Engineer: A tryptophan on a strand marks this site on the NF-kappa-B inhibitor-interacting Ras-like protein from Hemiptera. The design facing it is a 63-residue minibinder.

Target: MGKTTRVVVCGMKSVGKTAILEQAIYGNYTKDTFLQATIEDTYVSWIETERGIKEKVRFYDTSGFENVMQAKLPGQADAYVLVYDTSRPETFDCLVTLKKEIDRNKEKKESIVVLLGHNITQVECPIPLESPASKAAHWSVREKIRHFEVNALDRSTLFEPFVHLASRLNPPPNKSSFPQLSMVRKSVKTESS

Starting binder: GPYSSFDRPDLHLALREMERAYRRRKAEGRADEAELIREFLAGLSEEDAAVVLDLFEDFLARQ

Predicted starting complex, target first:
Amino acid sequence: MGKTTRVVVCGMKSVGKTAILEQAIYGNYTKDTFLQATIEDTYVSWIETERGIKEKVRFYDTSGFENVMQAKLPGQADAYVLVYDTSRPETFDCLVTLKKEIDRNKEKKESIVVLLGHNITQVECPIPLESPASKAAHWSVREKIRHFEVNALDRSTLFEPFVHLASRLNPPPNKSSFPQLSMVRKSVKTESS
Amino acid sequence: GPYSSFDRPDLHLALREMERAYRRRKAEGRADEAELIREFLAGLSEEDAAVVLDLFEDFLARQ
Repeated sequence: MGKTTRVVVCGMKSVGKTAILEQAIYGNYTKDTFLQATIEDTYVSWIETERGIKEKVRFYDTSGFENVMQAKLPGQADAYVLVYDTSRPETFDCLVTLKKEIDRNKEKKESIVVLLGHNITQVECPIPLESPASKAAHWSVREKIRHFEVNALDRSTLFEPFVHLASRLNPPPNKSSFPQLSMVRKSVKTESS
Repeated sequence: GPYSSFDRPDLHLALREMERAYRRRKAEGRADEAELIREFLAGLSEEDAAVVLDLFEDFLARQ
């Protein structure tokens, strides 16, 4: 019966949290679909990791701009998915504050966080360095979290973020003599900067 | 695989409708698991029905 992996999905109202979940899990989101409000409080998804491990994940779809205290409905969250709208800077800015609250509340283990930039309109910012996606890319590097740009109307953009999340929730067994060194060497692979 | 939401969203959508029907009937005091199984799984292949049933039993364990 045992353990349930619990993931809280956070972000301001109308960033597309429900659309992302509906499309990822049910494949049922089109431009004719009208999601006026949160349809369900929770979504259960079965995600197969790249190693073939099946991970059952319960997503908690929050109803809007909620802080960490309001997102305590699941009791203890194993991970957070933070969603912003790439066309609305304020939706990203609020996630910076939320991440600080998440970090402040962890006492034992660093929380798993995945950042999604929802590109609903596909409108590019005229000044790229000021775009929410550019800010998010730089911020996510500093915070050491993965950032993905997604579009709920293109279901294929949703696979990698959710597979990544599932892999983080159920990482490979790491009982070798040098677990910390193997992780560092993988992250150093990218010397492009 | 056959249980993955990404590979078989159709089965998970069918499950969703089954879960919604269960909750509605339970609120009305008339939930019948056997009736739901017959009603919602009758149109599926034996293989697909077995998958949806496994997923539905997992859902029931949380009710």

How do they meet?

Analyst: The binder's opening loop lies against target I25, S45 and W46, its first helix covers Y26, and its third helix reaches W46, K56 and R58. None of these binders has been made or assayed; structures and outcomes alike are predictions.

Engineer: Call the best design so far the template. What does H12Y/R62E do?

Analyst: It is predicted to stabilize the complex and becomes the template. In the first helix, binder H12 touches target Y26 and W46, whereas Y12 lies against I25, Y26 and S45 and hydrogen-bonds to the W46 backbone. In the third, E62 turns repulsion from target K56 and R58 into salt bridges. Either substitution could explain the gain.

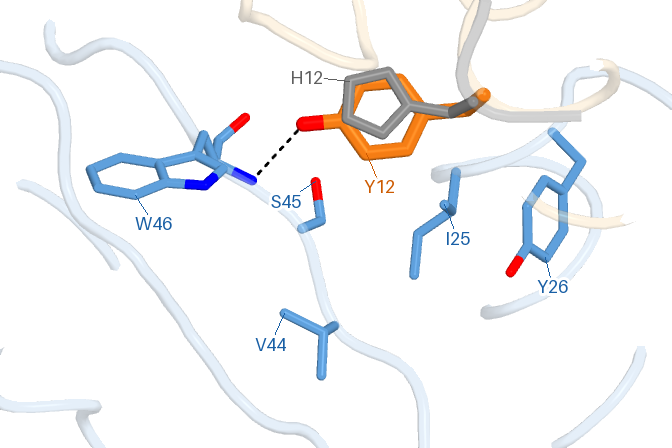
H12Y, with the old side chain gray, the new one orange, and target I25, Y26, S45 and W46 blue. Here and below, any dashes link polar atoms that lie close in one sampled model; a bond that most other predictions lack is treated as absent in the text.

Engineer: And S4T, in the opening loop?

Analyst: Predicted binding is stronger, so T4 stays. The serine rests against target E48, while threonine contacts W46 and K54. Its added methyl group probably suits the indole ring and the lysine's hydrocarbon stem.

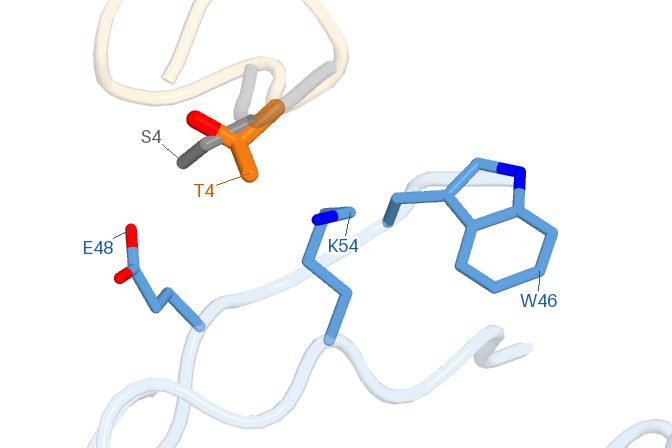
S4T beside target W46, E48 and K54.

Engineer: What about L15N/K26R/V51F?

Analyst: This candidate is expected to be a stronger binder, and all three substitutions carry forward. Binder positions 15 and 26 have no lasting target contact before or after. In the third helix, F51 reaches target W46, which valine does not, and binder P2 also settles against W46 and K54. Aromatic packing is a plausible cause, though it is not isolated.

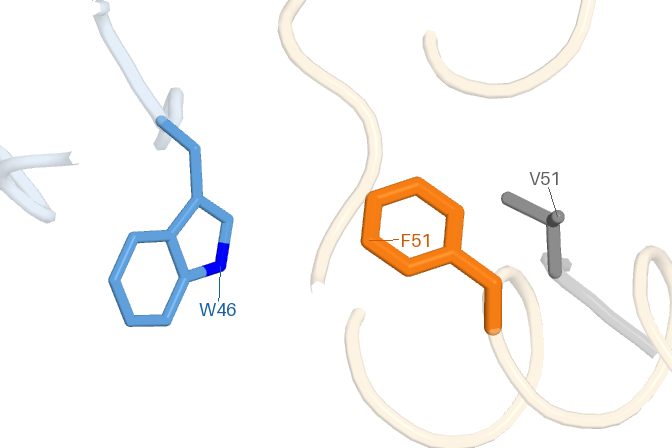
V51F beside target W46.

Engineer: How does G1I/F51Y fare?

Analyst: Predicted binding is much weaker, and the template stands. Binder position 1 only grazes target K54 either way, but Y51 loses most of the phenylalanine's contact with W46. The added hydroxyl may fit poorly there, although the isoleucine could share the blame.

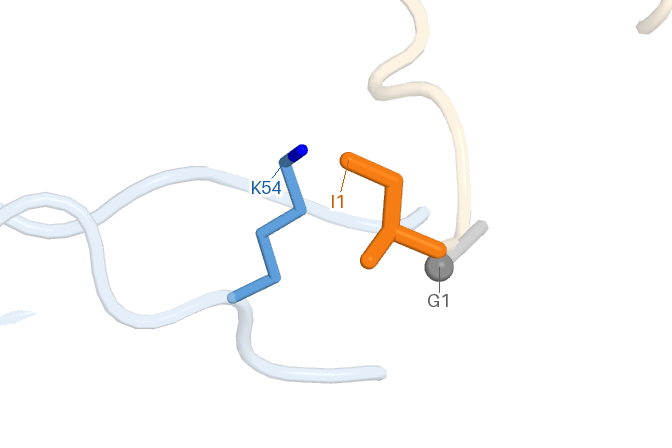
G1I near target K54.

Engineer: What happens with P2R/S5A?

Analyst: The pair is predicted to destabilize the complex and is dropped. Binder R2 keeps the backbone hydrogen bond to target K54 but loses proline's packing against it. A5 has no hydroxyl to bond with target S45, and its backbone pairing with W46 disappears too. Both substitutions may loosen the loop.

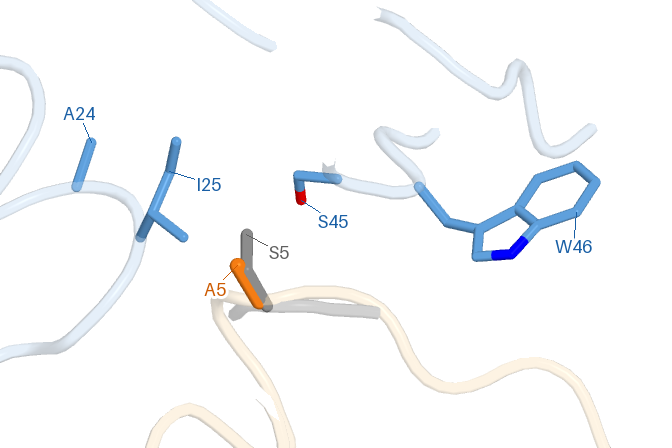
S5A among target A24, I25, S45 and W46.

Engineer: And G1Q/S5V/Y12W?

Analyst: It is expected to be a weaker binder than the template. Binder Q1, like glycine, hardly reaches target K54. V5 keeps the backbone bonds but gives up the hydrogen bond to target S45. W12 spreads over target Y26 and V44 through W46, yet lacks tyrosine's bond to the W46 backbone, and binder F51 loses its contact. Nonpolar bulk seems a poor trade for those hydroxyls.

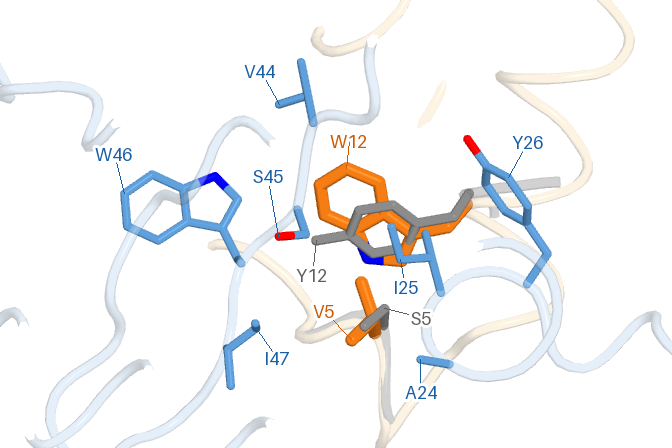
S5V/Y12W with target I25, Y26, V44, S45 and W46.

Engineer: What of P2E/Y3L?

Analyst: It is predicted to destabilize the complex greatly. Binder E2 no longer packs against target K54, while position 3 only brushes W46 before and after. Binder S5 loses its backbone pairing with W46, and R16 loses hydrogen bonds to target Y26 and T42. Proline's rigidity may help shape the loop, but its effect is not separated from that of Y3L.

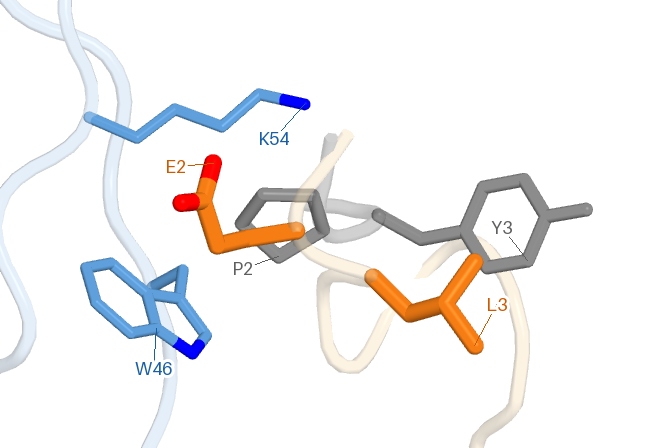
P2E/Y3L beside target W46 and K54.

Engineer: How about R20K/D58L?

Analyst: Predicted binding is weaker. In the first helix, binder K20 does not keep arginine's salt bridge to target E22. In the third, L58 touches target W46 but forfeits aspartate's bridges to K56 and R58. The new nonpolar contact apparently cannot repay the lost charge pairs.

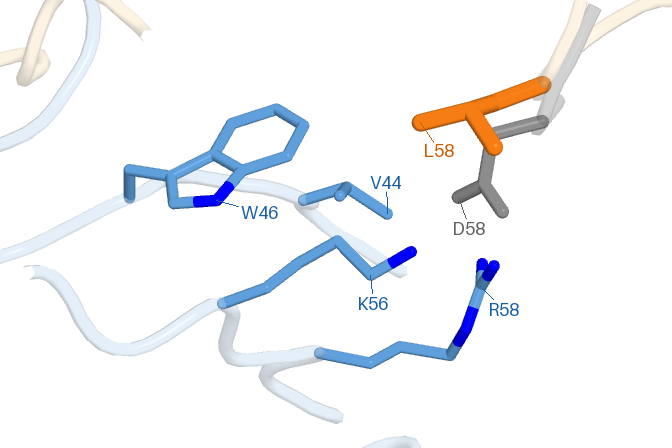
D58L with target V44, W46, K56 and R58.

Engineer: What does T4M/L13W give?

Analyst: This candidate is expected to be a far weaker binder. Binder M4 leaves target W46 and K54 for I47, and W13 adds target N28 to leucine's contact with Y26. The binder shifts position, and its P2 comes away from W46 and K54. One or both larger side chains may be too bulky for the original fit.

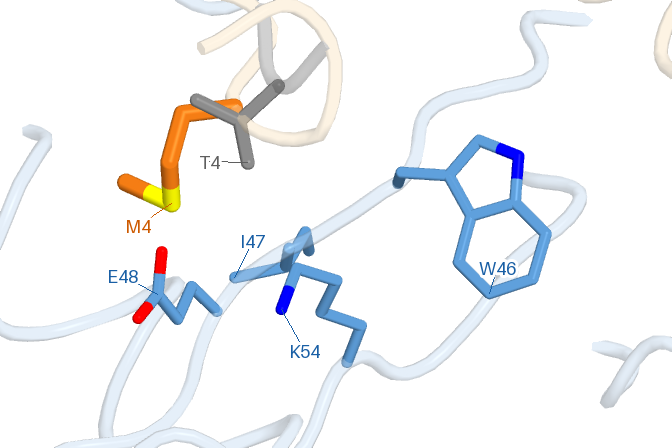
T4M with target W46, I47, E48 and K54.

Engineer: And A31V?

Analyst: Predicted binding is essentially unchanged, so the template keeps alanine. Neither residue in this binder loop makes a lasting contact with the target, which probably explains the indifference.

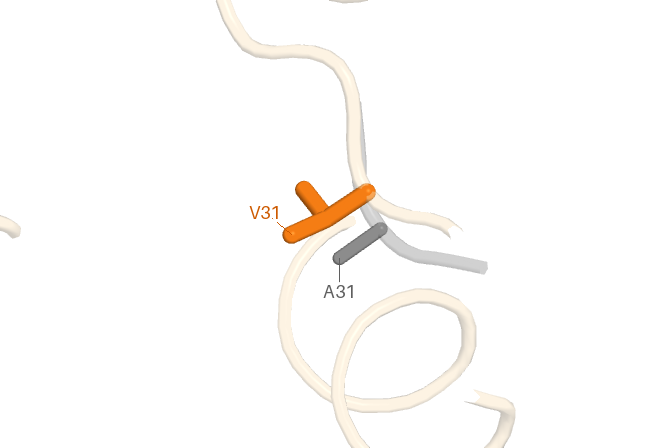
A31V, with no target residue near enough to draw.

Engineer: What about S5A/R16Q/F51Y?

Analyst: Predicted binding is far weaker, with no reliable placement of the binder. In the template, binder S5 bonds to target S45 and F51 rests on W46. Binder R16 forms a salt bridge with target D41 and hydrogen-bonds to Y26, Y43 and the T42 backbone. Disturbing all three anchors may be too much, but the new contacts cannot be read.

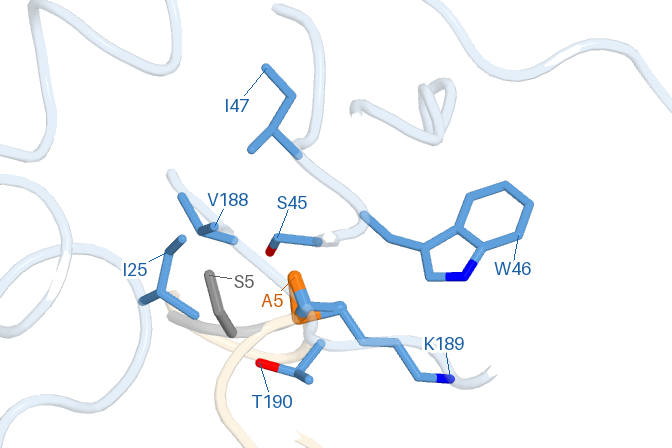
S5A with target I25, S45, W46 and I47.

Engineer: How does F6P/R16N/E62D compare?

Analyst: It is expected to be a much weaker binder, and its position on the target is uncertain. Template F6 nestles against target I47, F159 and F162, a hydrophobic patch that proline would be unlikely to fill. N16 loses arginine's charge and reach, and D62 shortens a side chain that lies against target R58. Their separate costs are unknown.

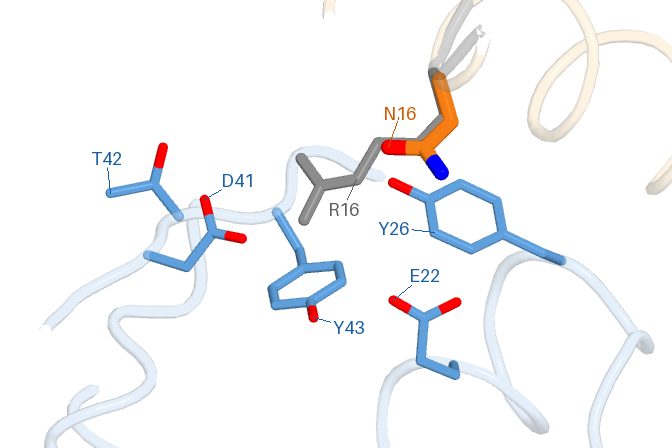
R16N laid onto the template's pose, with target E22, Y26, D41, T42 and Y43.

Engineer: And F6I alone?

Analyst: It is predicted to destabilize the complex. Binder I6 still touches target F159 and gains a backbone hydrogen bond to R155, but it loses I47 and F162. Binder R16 also gives up several polar contacts. Isoleucine is hydrophobic too, so the patch seems to favor the size and flat shape of the ring.

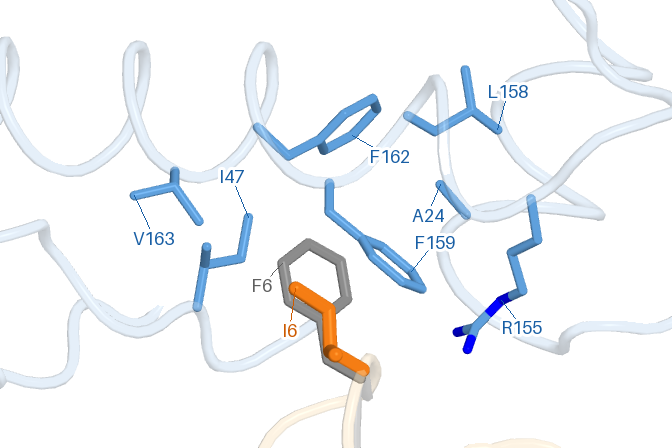
F6I with target I47, R155, F159 and F162.

Engineer: What follows from S5E/P9I?

Analyst: Predicted binding is much weaker, and no dependable arrangement emerges. Template S5 sits closely against target I25, S45 and W46, where a longer, charged glutamate may not fit. Binder P9, early in the first helix, rests on target Y26 and R155, and isoleucine could upset that packing.

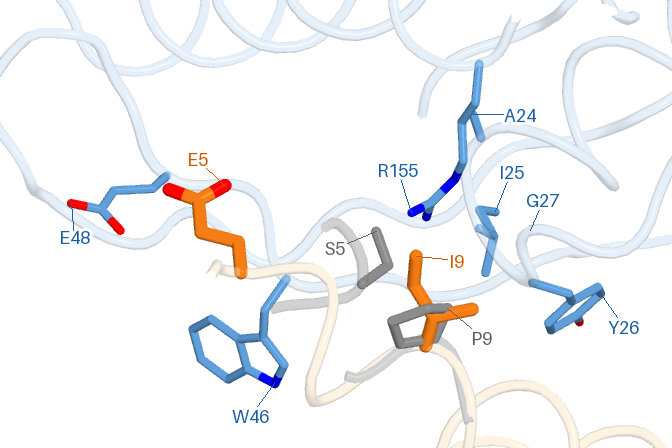
S5E/P9I laid onto the template's pose, with target I25, Y26, W46 and R155.

Engineer: And P9L?

Analyst: That substitution alone is predicted to destabilize the complex severely. The binder cannot be placed with confidence, so leucine's contacts are unknown. Proline's compact ring may both fit against target Y26 and R155 and set the backbone where loop becomes helix, which would also be consistent with the candidate carrying P9I.

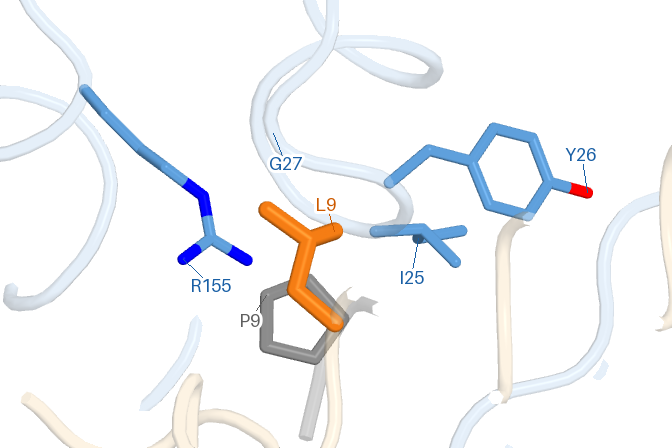
P9L laid onto the template's pose, with target I25, Y26, G27 and R155.

Engineer: What does F6V/R16H do?

Analyst: It is expected to be a far weaker binder. Binder V6 loses hold of the hydrophobic patch, the binder shifts, and its loop sheds contacts with target K54 and W46. H16 still reaches target Y26, D41, T42 and Y43, but without the salt bridge. A loss at position 6 would agree with F6I, though histidine may contribute.

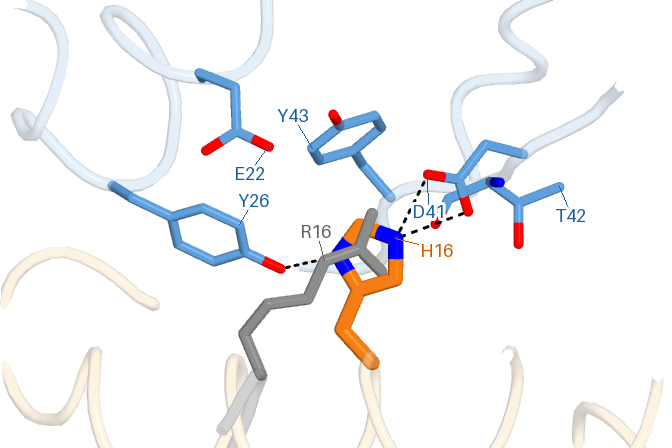
R16H with target E22, Y26, D41, T42 and Y43.

Engineer: How about R16Q/R20K?

Analyst: Predicted binding is weaker. Of arginine's whole network, binder Q16 retains only packing against target Y26, and K20 again misses E22. This acidic region seems to favor arginine's long reach and its ability to share several hydrogen bonds, since lysine keeps the charge but not the contact.

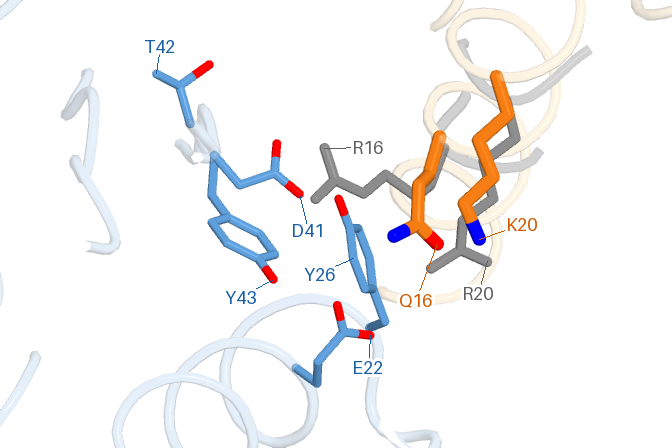
R16Q/R20K with target E22, Y26, D41, T42 and Y43.

Engineer: Which design is best overall?

Analyst: The template carrying S4T/H12Y/L15N/K26R/V51F/R62E, whose predicted binding is far stronger than the starting design's, with a confidently modelled interface.

Its sequence: GPYTSFDRPDLYLANREMERAYRRRRAEGRADEAELIREFLAGLSEEDAAFVLDLFEDFLAEQ

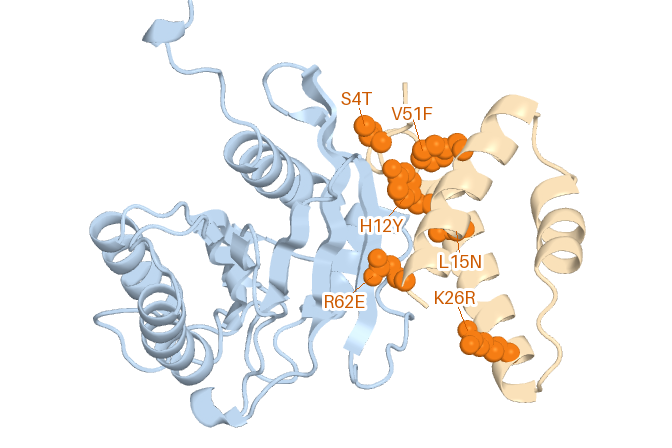
The final complex, with the target pale blue, the binder pale orange, and side chains that differ from the start as orange spheres.

Engineer: So what does this target want from a binder?

Analyst: The predictions favor a closely fitted opening loop. Binder P2 and T4 lie against target W46 and K54, the small hydroxyl of S5 bonds to target S45, and the ring of F6 covers target I47, F159 and F162. Beyond the loop, they favor a compact proline at binder position 9, a tyrosine at 12 that both packs and hydrogen-bonds, and a phenylalanine at 51 against target W46.

They also favor complementary charges, with binder R16, R20 and R23 facing target D41 and E22, and binder D58 and E62 near target K56 and R58. Single substitutions support the choices at binder positions 4, 6 and 9, while the rest depend on combined substitutions or modelled contacts alone. The predictions argue against replacing either proline, shrinking F6, removing the hydroxyls at 5 and 12, adding one at 51, crowding positions 4 and 13, or trading away the salt bridges.